The surface that the nanobody covered on YdfZ, a putative selenium delivery protein from Rahnella, was formed by strands and their adjoining loops. It brought together three stretches of the chain, one near each end and one between them, and mixed nonpolar side chains with charged groups and accessible backbone.

Target sequence: MVNTFTYDRYRNRIGQGTRVMDAETGVTGKIAAFRVQNGSPEELRRENCVELVGQKGLFKPVSLMRLEATTA

Starting nanobody sequence: EVQLVESGGGVVQPGGSLRLSCAASGFTVSDNIMYWYRQAAGIERELIAAIGLKGHRRYVDSVKGRFTISRDNSENTMYLQMNSLRAEDTGLYYCATFASEGGPIFRKYWGQGTLVTVSS

Co-folded model of the target and the binder:
Amino acid sequence: MVNTFTYDRYRNRIGQGTRVMDAETGVTGKIAAFRVQNGSPEELRRENCVELVGQKGLFKPVSLMRLEATTA
Amino acid sequence: EVQLVESGGGVVQPGGSLRLSCAASGFTVSDNIMYWYRQAAGIERELIAAIGLKGHRRYVDSVKGRFTISRDNSENTMYLQMNSLRAEDTGLYYCATFASEGGPIFRKYWGQGTLVTVSS
Repeated sequence: MVNTFTYDRYRNRIGQGTRVMDAETGVTGKIAAFRVQNGSPEELRRENCVELVGQKGLFKPVSLMRLEATTA
Repeated sequence: EVQLVESGGGVVQPGGSLRLSCAASGFTVSDNIMYWYRQAAGIERELIAAIGLKGHRRYVDSVKGRFTISRDNSENTMYLQMNSLRAEDTGLYYCATFASEGGPIFRKYWGQGTLVTVSS
């Protein structure tokens, strides 16, 4: 199965496992899931659909900023 | 190059106040999400405050009501006002940001830290 993906604030590709930061709140985390049934990447980008590991609530991809993977 | 330099740490008595500064270069503080962390001996660094792109402020429960994060864009500097200090606030305080040096992906940058000691 192809995993769900979409685009962040700067249109970088993001998907499950991508480390991101929310531009409004500064909350960071890895994407755990997209809480939608279906949608194109462009439709998902504007939806309040991103769940982050260890964080409550949902985030909009358009408000996220992709971070480099944690190295240490 | 991105640099962060903390200052303003020192020794204070319980109940006292300090204001920490984080001078930034290589990026604009108003264009970046900024963070304060602290590290007590034997403990990993913990996030204590953040300020978002539109000025939204977040704090951990242990500092809410006592600490205020702010920034001064004309000085390209972030601040942490610390009031009602307690012995448990003793530690090394770091500012941090995620910044991009022209690429599409943001990296974390740290300052070197400023020491705060709350001691009677």

Residues were numbered sequentially along each chain, not by an antibody scheme. All structures were computed, and each effect on binding was judged from a model's assessment of the interface, without measurement.

The first mutant, R58N in CDR2, gave a predicted loss against the starting design. The binder's Arg58 had rested against target Val27, whereas the asparagine mutant could not be placed with confidence. Asparagine probably lacked the reach to cover that valine.

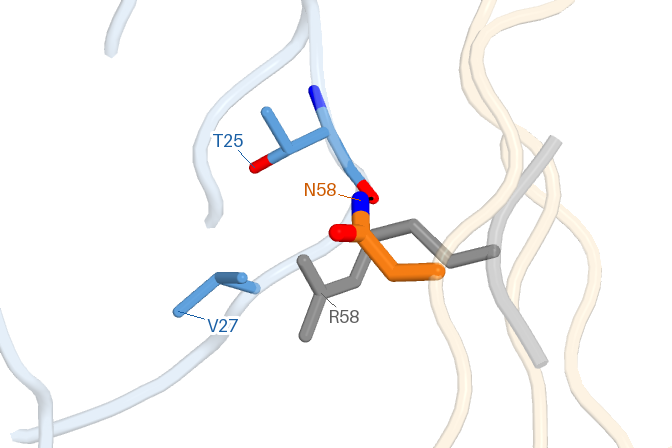
R58N is shown near target Thr25 and Val27, with the old side chain gray, the new one orange and target residues blue. Here and below, any dashes link polar atoms that lie close in one sampled model; the description keeps to bonds found in a majority of the models.

I105Y in CDR3 left predicted binding about the same, and the starting design was retained. The binder's Ile105 lay against target Arg66, Leu67 and Glu68. Tyrosine kept these neighbours, reached target Asn12 and hydrogen-bonded to Arg66, but the added contacts brought no evident benefit.

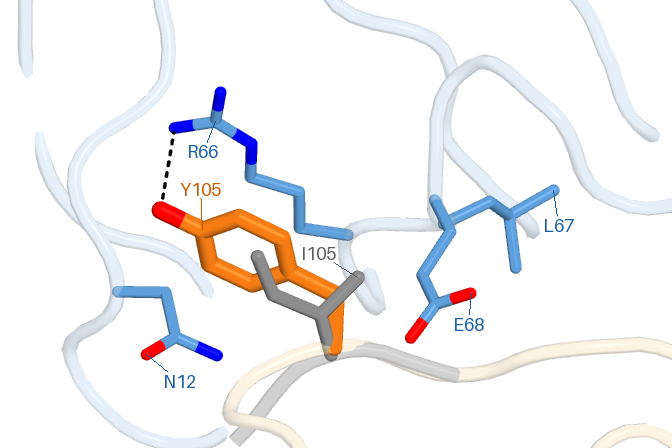
I105Y is shown with target Asn12, Arg66, Leu67 and Glu68.

At the next position, F106N produced a large predicted loss. The binder's Phe106 had packed against target Tyr10 and Met65 while its backbone paired with that of Arg66 and Glu68. The mutant had no reliable pose. Since asparagine can offer the same backbone bonds, the ring's nonpolar packing may have been what held this segment in register.

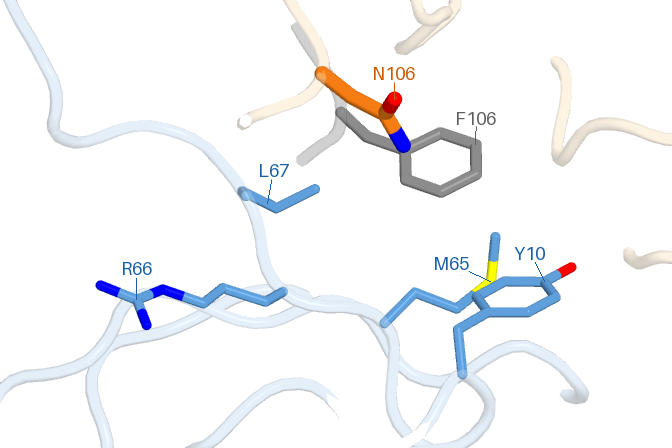
F106N is laid onto the earlier design's pose beside target Tyr10, Met65, Arg66 and Leu67.

The CDR1 substitution I33Y also led to a large predicted loss. The binder's Ile33 had fitted against target Met21, Ala23 and Gly26, and with tyrosine the arrangement became uncertain. A long, rigid aromatic side chain was probably too bulky for so close an approach.

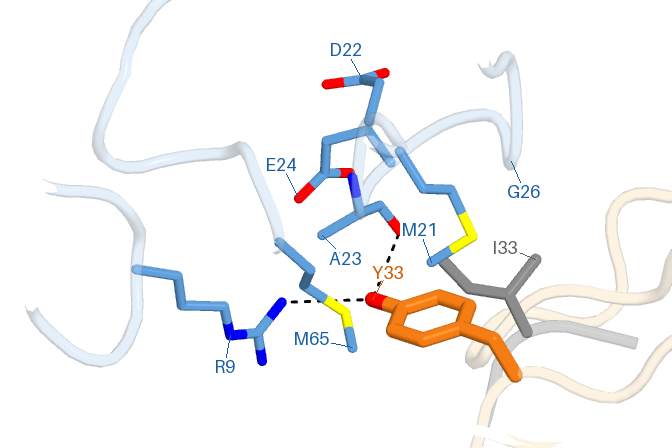
I33Y is shown among target residues including Met21, Ala23 and Gly26.

S100R in CDR3 brought a predicted gain, and this mutant became the best design so far. The binder's Ser100 had made no steady contact, but arginine reached target Tyr10. Its long chain and flat, charged guanidinium group are well suited to lying against an aromatic ring, which plausibly explained the gain.

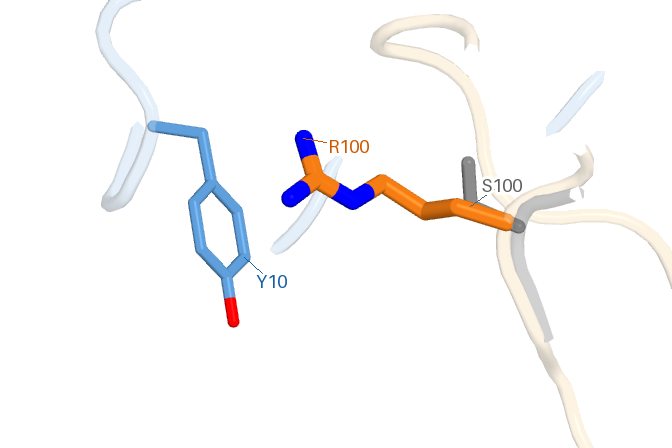
S100R is shown beside target Tyr10.

Replacing that arginine, in R100V, caused a large predicted loss. The packing against target Tyr10 gave way to an unresolved pose. Valine is nonpolar but short and branched, so it presumably could not span the distance to the ring.

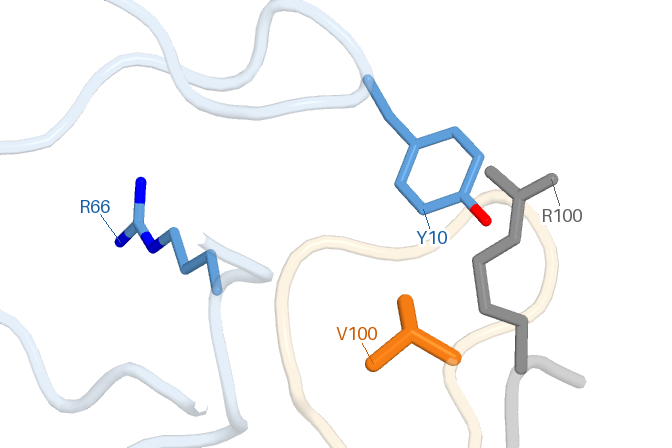
R100V is overlaid on the earlier design's pose with target Tyr10 and Arg66.

Y35K in CDR1 was predicted to be roughly neutral and was not carried forward. The binder's Tyr35 contacted target Met21 and Gly26 and hydrogen-bonded to the Gly26 backbone. Lysine preserved the bond and the packing at Gly26 but gave up Met21. Binder Ile33 also lost contact with target Gly26, as did binder Phe98 with target Thr28. Some packing therefore seemed dispensable while the hydrogen bond remained.

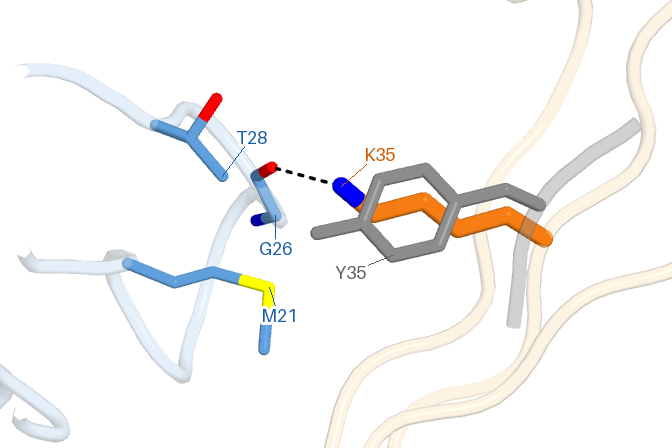
Y35K is shown with target Met21, Gly26 and Thr28.

Y35M, at the same position, resulted in a large predicted loss. No dependable pose emerged to replace the tyrosine's contacts with target Met21 and Gly26. Tyrosine and lysine can both donate a side-chain hydrogen bond and methionine cannot, which suggested that the bond to the target backbone mattered more here than nonpolar bulk.

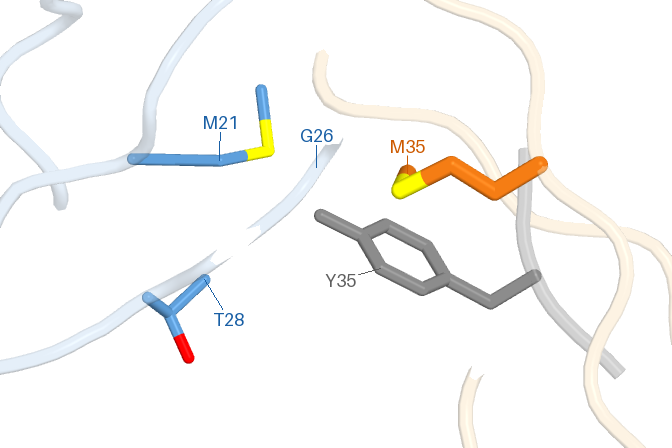
Y35M is shown with target Met21, Gly26 and Thr28.

With F98M in CDR3, the outcome was a predicted loss. The binder's Phe98 had bridged target Met21, Thr28 and Leu67, while the mutant's placement was uncertain. A flexible methionine may have covered this patch less well than a broad, rigid ring.

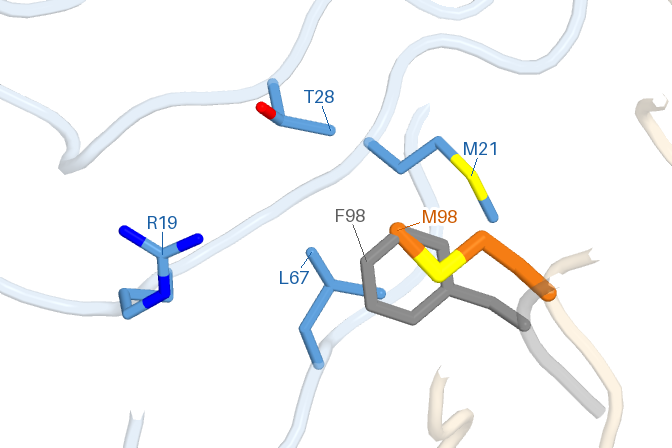
F98M is shown with target Arg19, Met21, Thr28 and Leu67.

The CDR2 double mutant G52I and R58I showed a large predicted loss. Binder Gly52 had only grazed target Ala23 and Glu24, and binder Arg58 had lain against target Val27. The mutant could not be positioned reliably. Crowding at the former glycine was one possible cause, but it could not be separated from removal of the arginine.

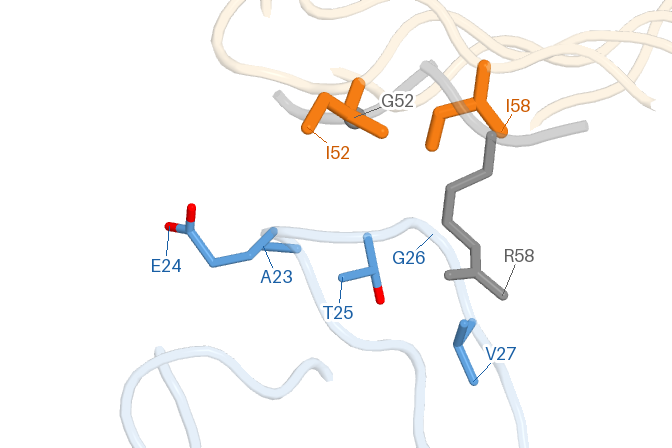
G52I and R58I are shown along the target stretch from Ala23 to Val27.

L53F, also in CDR2, gave a predicted loss. The binder's Leu53 had packed against target Ala23 and formed a main-chain hydrogen bond with it. Phenylalanine left the pose in doubt, perhaps because its larger ring hindered the close approach of the two backbones.

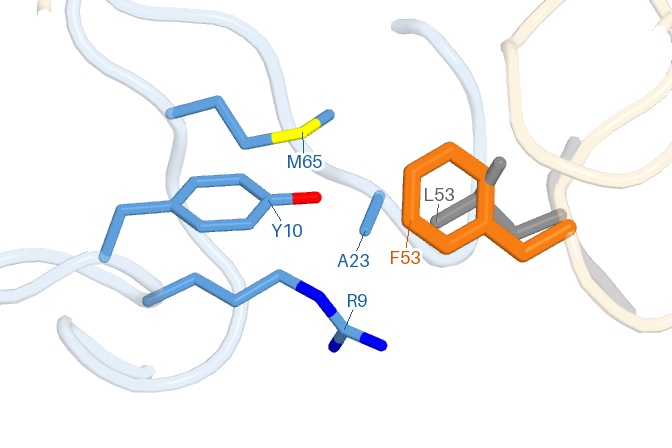
L53F is shown with target Arg9, Tyr10, Ala23 and Met65.

The mutant R100Y incurred a large predicted loss. Although tyrosine might in principle stack on target Tyr10, no convincing arrangement replaced the arginine's contact. Together with the serine and valine results, this suggested that size alone was insufficient and that flexible reach or positive charge contributed.

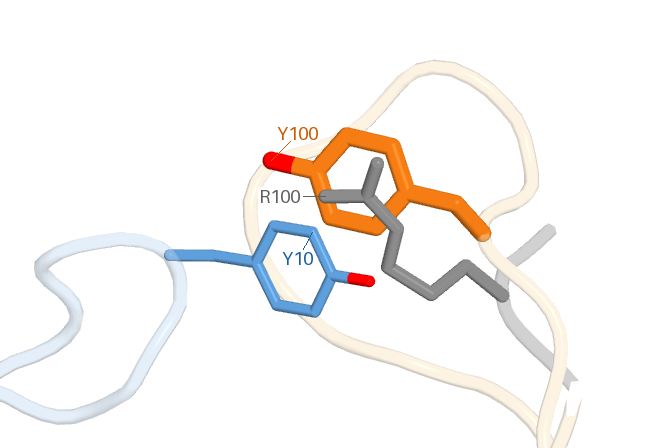
R100Y is shown beside target Tyr10.

Combining G52S in CDR2 with R107Q in CDR3 led to a predicted loss. Binder Gly52 had sat at the edge of target Ala23 and Glu24, while binder Arg107 had packed against target Glu68 and formed a salt bridge with it. The mutant's contacts could not be established. Neutral glutamine cannot keep a salt bridge, though the serine could equally have been responsible.

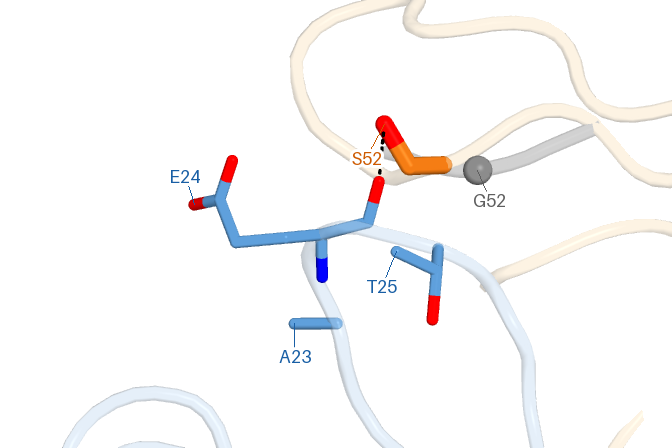
G52S is shown with target Ala23, Glu24 and Thr25.

G52Y paired with the CDR3 substitution K108R produced a large predicted loss. Binder Gly52 and Lys108 had made only glancing contacts, the former with target Ala23 and Glu24 and the latter with Glu68, and the mutant lacked a trustworthy pose. Because K108R conserved the charge, the bulky tyrosine was the likelier cause, although Gly52 was never changed alone.

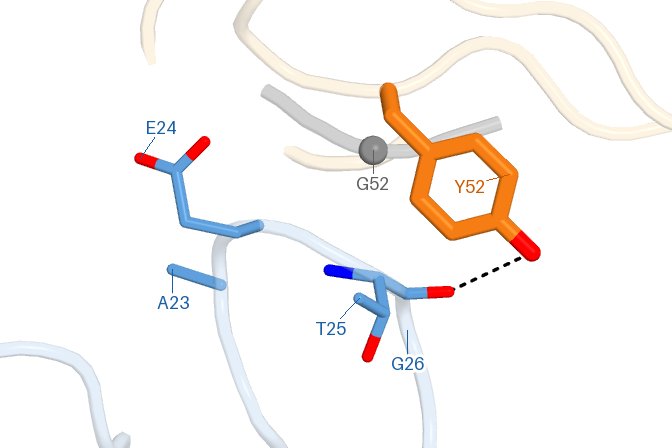
G52Y is shown with target Ala23, Glu24, Thr25 and Gly26.

I33V in CDR1 and P104R in CDR3 together yielded a predicted gain, and both joined S100R in the best design so far. The smaller binder Val33 stayed against target Met21 and Ala23 but no longer reached Gly26. Binder Arg104 kept the hydrogen bond that the proline's backbone had made to target Asn12, and added packing against Tyr10 and hydrogen bonds to the backbone of Tyr10 and Arg11. Arginine's ability to donate bonds to backbone carbonyls offered a plausible explanation, but neither substitution was tested separately.

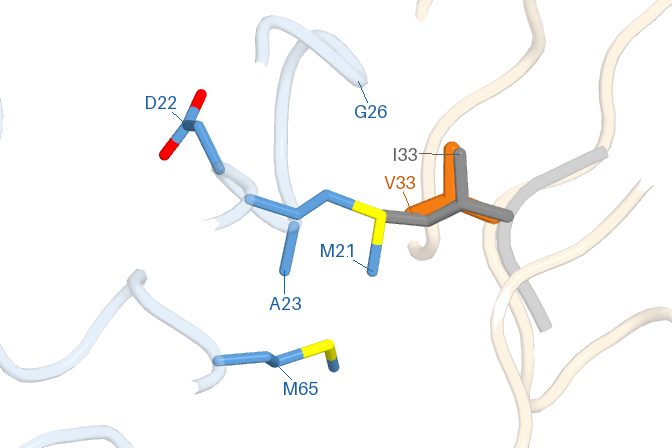
I33V is shown with target Met21, Asp22, Ala23, Gly26 and Met65.

The adjacent CDR2 substitutions L53V and K54N caused a large predicted loss. Binder Val53 retained the main-chain bond to target Ala23 but lost the packing that leucine had made in this background with Ala23 and Met65. Binder Asn54 hydrogen-bonded to target Glu24, which lysine had scarcely touched, and binder Val33 gained contact with target Gly26. These additions apparently did not offset the lost packing, the removal of a positive charge near the glutamate, or both.

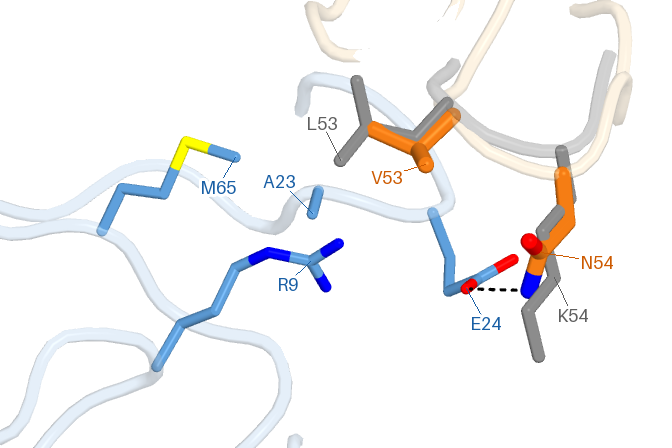
L53V and K54N are shown with target Arg9, Ala23, Glu24 and Met65.

E101R in CDR3 gave a predicted gain and was added to the best design so far. Neither glutamate nor arginine at this binder position touched the target consistently, so the contacts did not explain the result. The charge reversal may have acted through loop shape or longer-range electrostatics.

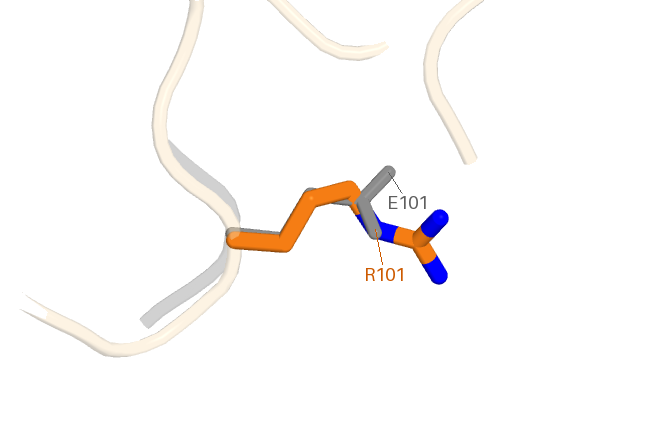
E101R is shown with no target residue close enough to be drawn.

F98E in CDR3 resulted in a large predicted loss. The binder's ring had again covered target Met21, Thr28 and Leu67, and the glutamate mutant found no settled pose. Burying a charge against this mostly nonpolar patch would be costly, consistent with the milder loss predicted for methionine.

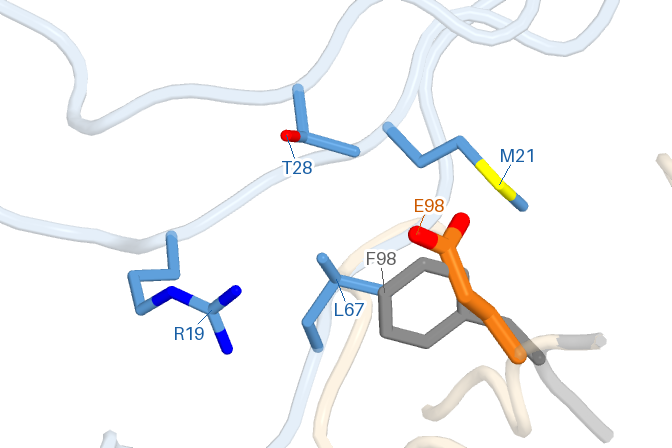
F98E is laid onto the earlier design's pose with target Arg19, Met21, Thr28 and Leu67.

The best design overall carried I33V, S100R, E101R and P104R. It showed a large predicted gain over the starting nanobody, and its interface was modelled with moderate confidence.

Final nanobody sequence: EVQLVESGGGVVQPGGSLRLSCAASGFTVSDNVMYWYRQAAGIERELIAAIGLKGHRRYVDSVKGRFTISRDNSENTMYLQMNSLRAEDTGLYYCATFARRGGRIFRKYWGQGTLVTVSS

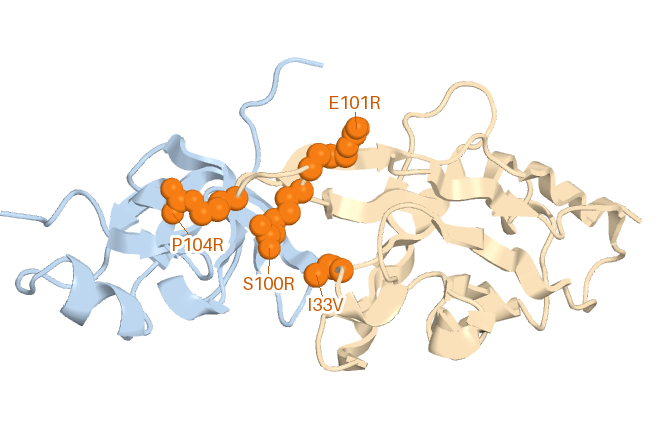
The final complex is shown with the target pale blue, the binder pale orange and the side chains that differ from the start as orange spheres.

Taken together, the predictions favored a binder that combined nonpolar packing with hydrogen bonds to the target's backbone. In CDR3, they favored phenylalanine at position 98 against target Met21, Thr28 and Leu67, and at 106 against target Tyr10 and Met65. Arginine was preferred at binder position 100, beside target Tyr10, and at 101, for reasons that remained unclear. Support for binder Arg104 and Arg107 came only from paired substitutions, while position 105 accepted isoleucine or tyrosine. In the binder's other loops, the preferred pattern was a compact aliphatic residue at 33, a long hydrogen-bond donor at 35 directed toward target Gly26, leucine at 53 and arginine at 58, which in the final model bonded to the backbone of target Thr25. The predictions argued against aromatic bulk at binder positions 33 and 53, valine or tyrosine at 100, removal of the donor at 35, polar replacements for Phe98 or Phe106 and, less certainly, adding a side chain at Gly52.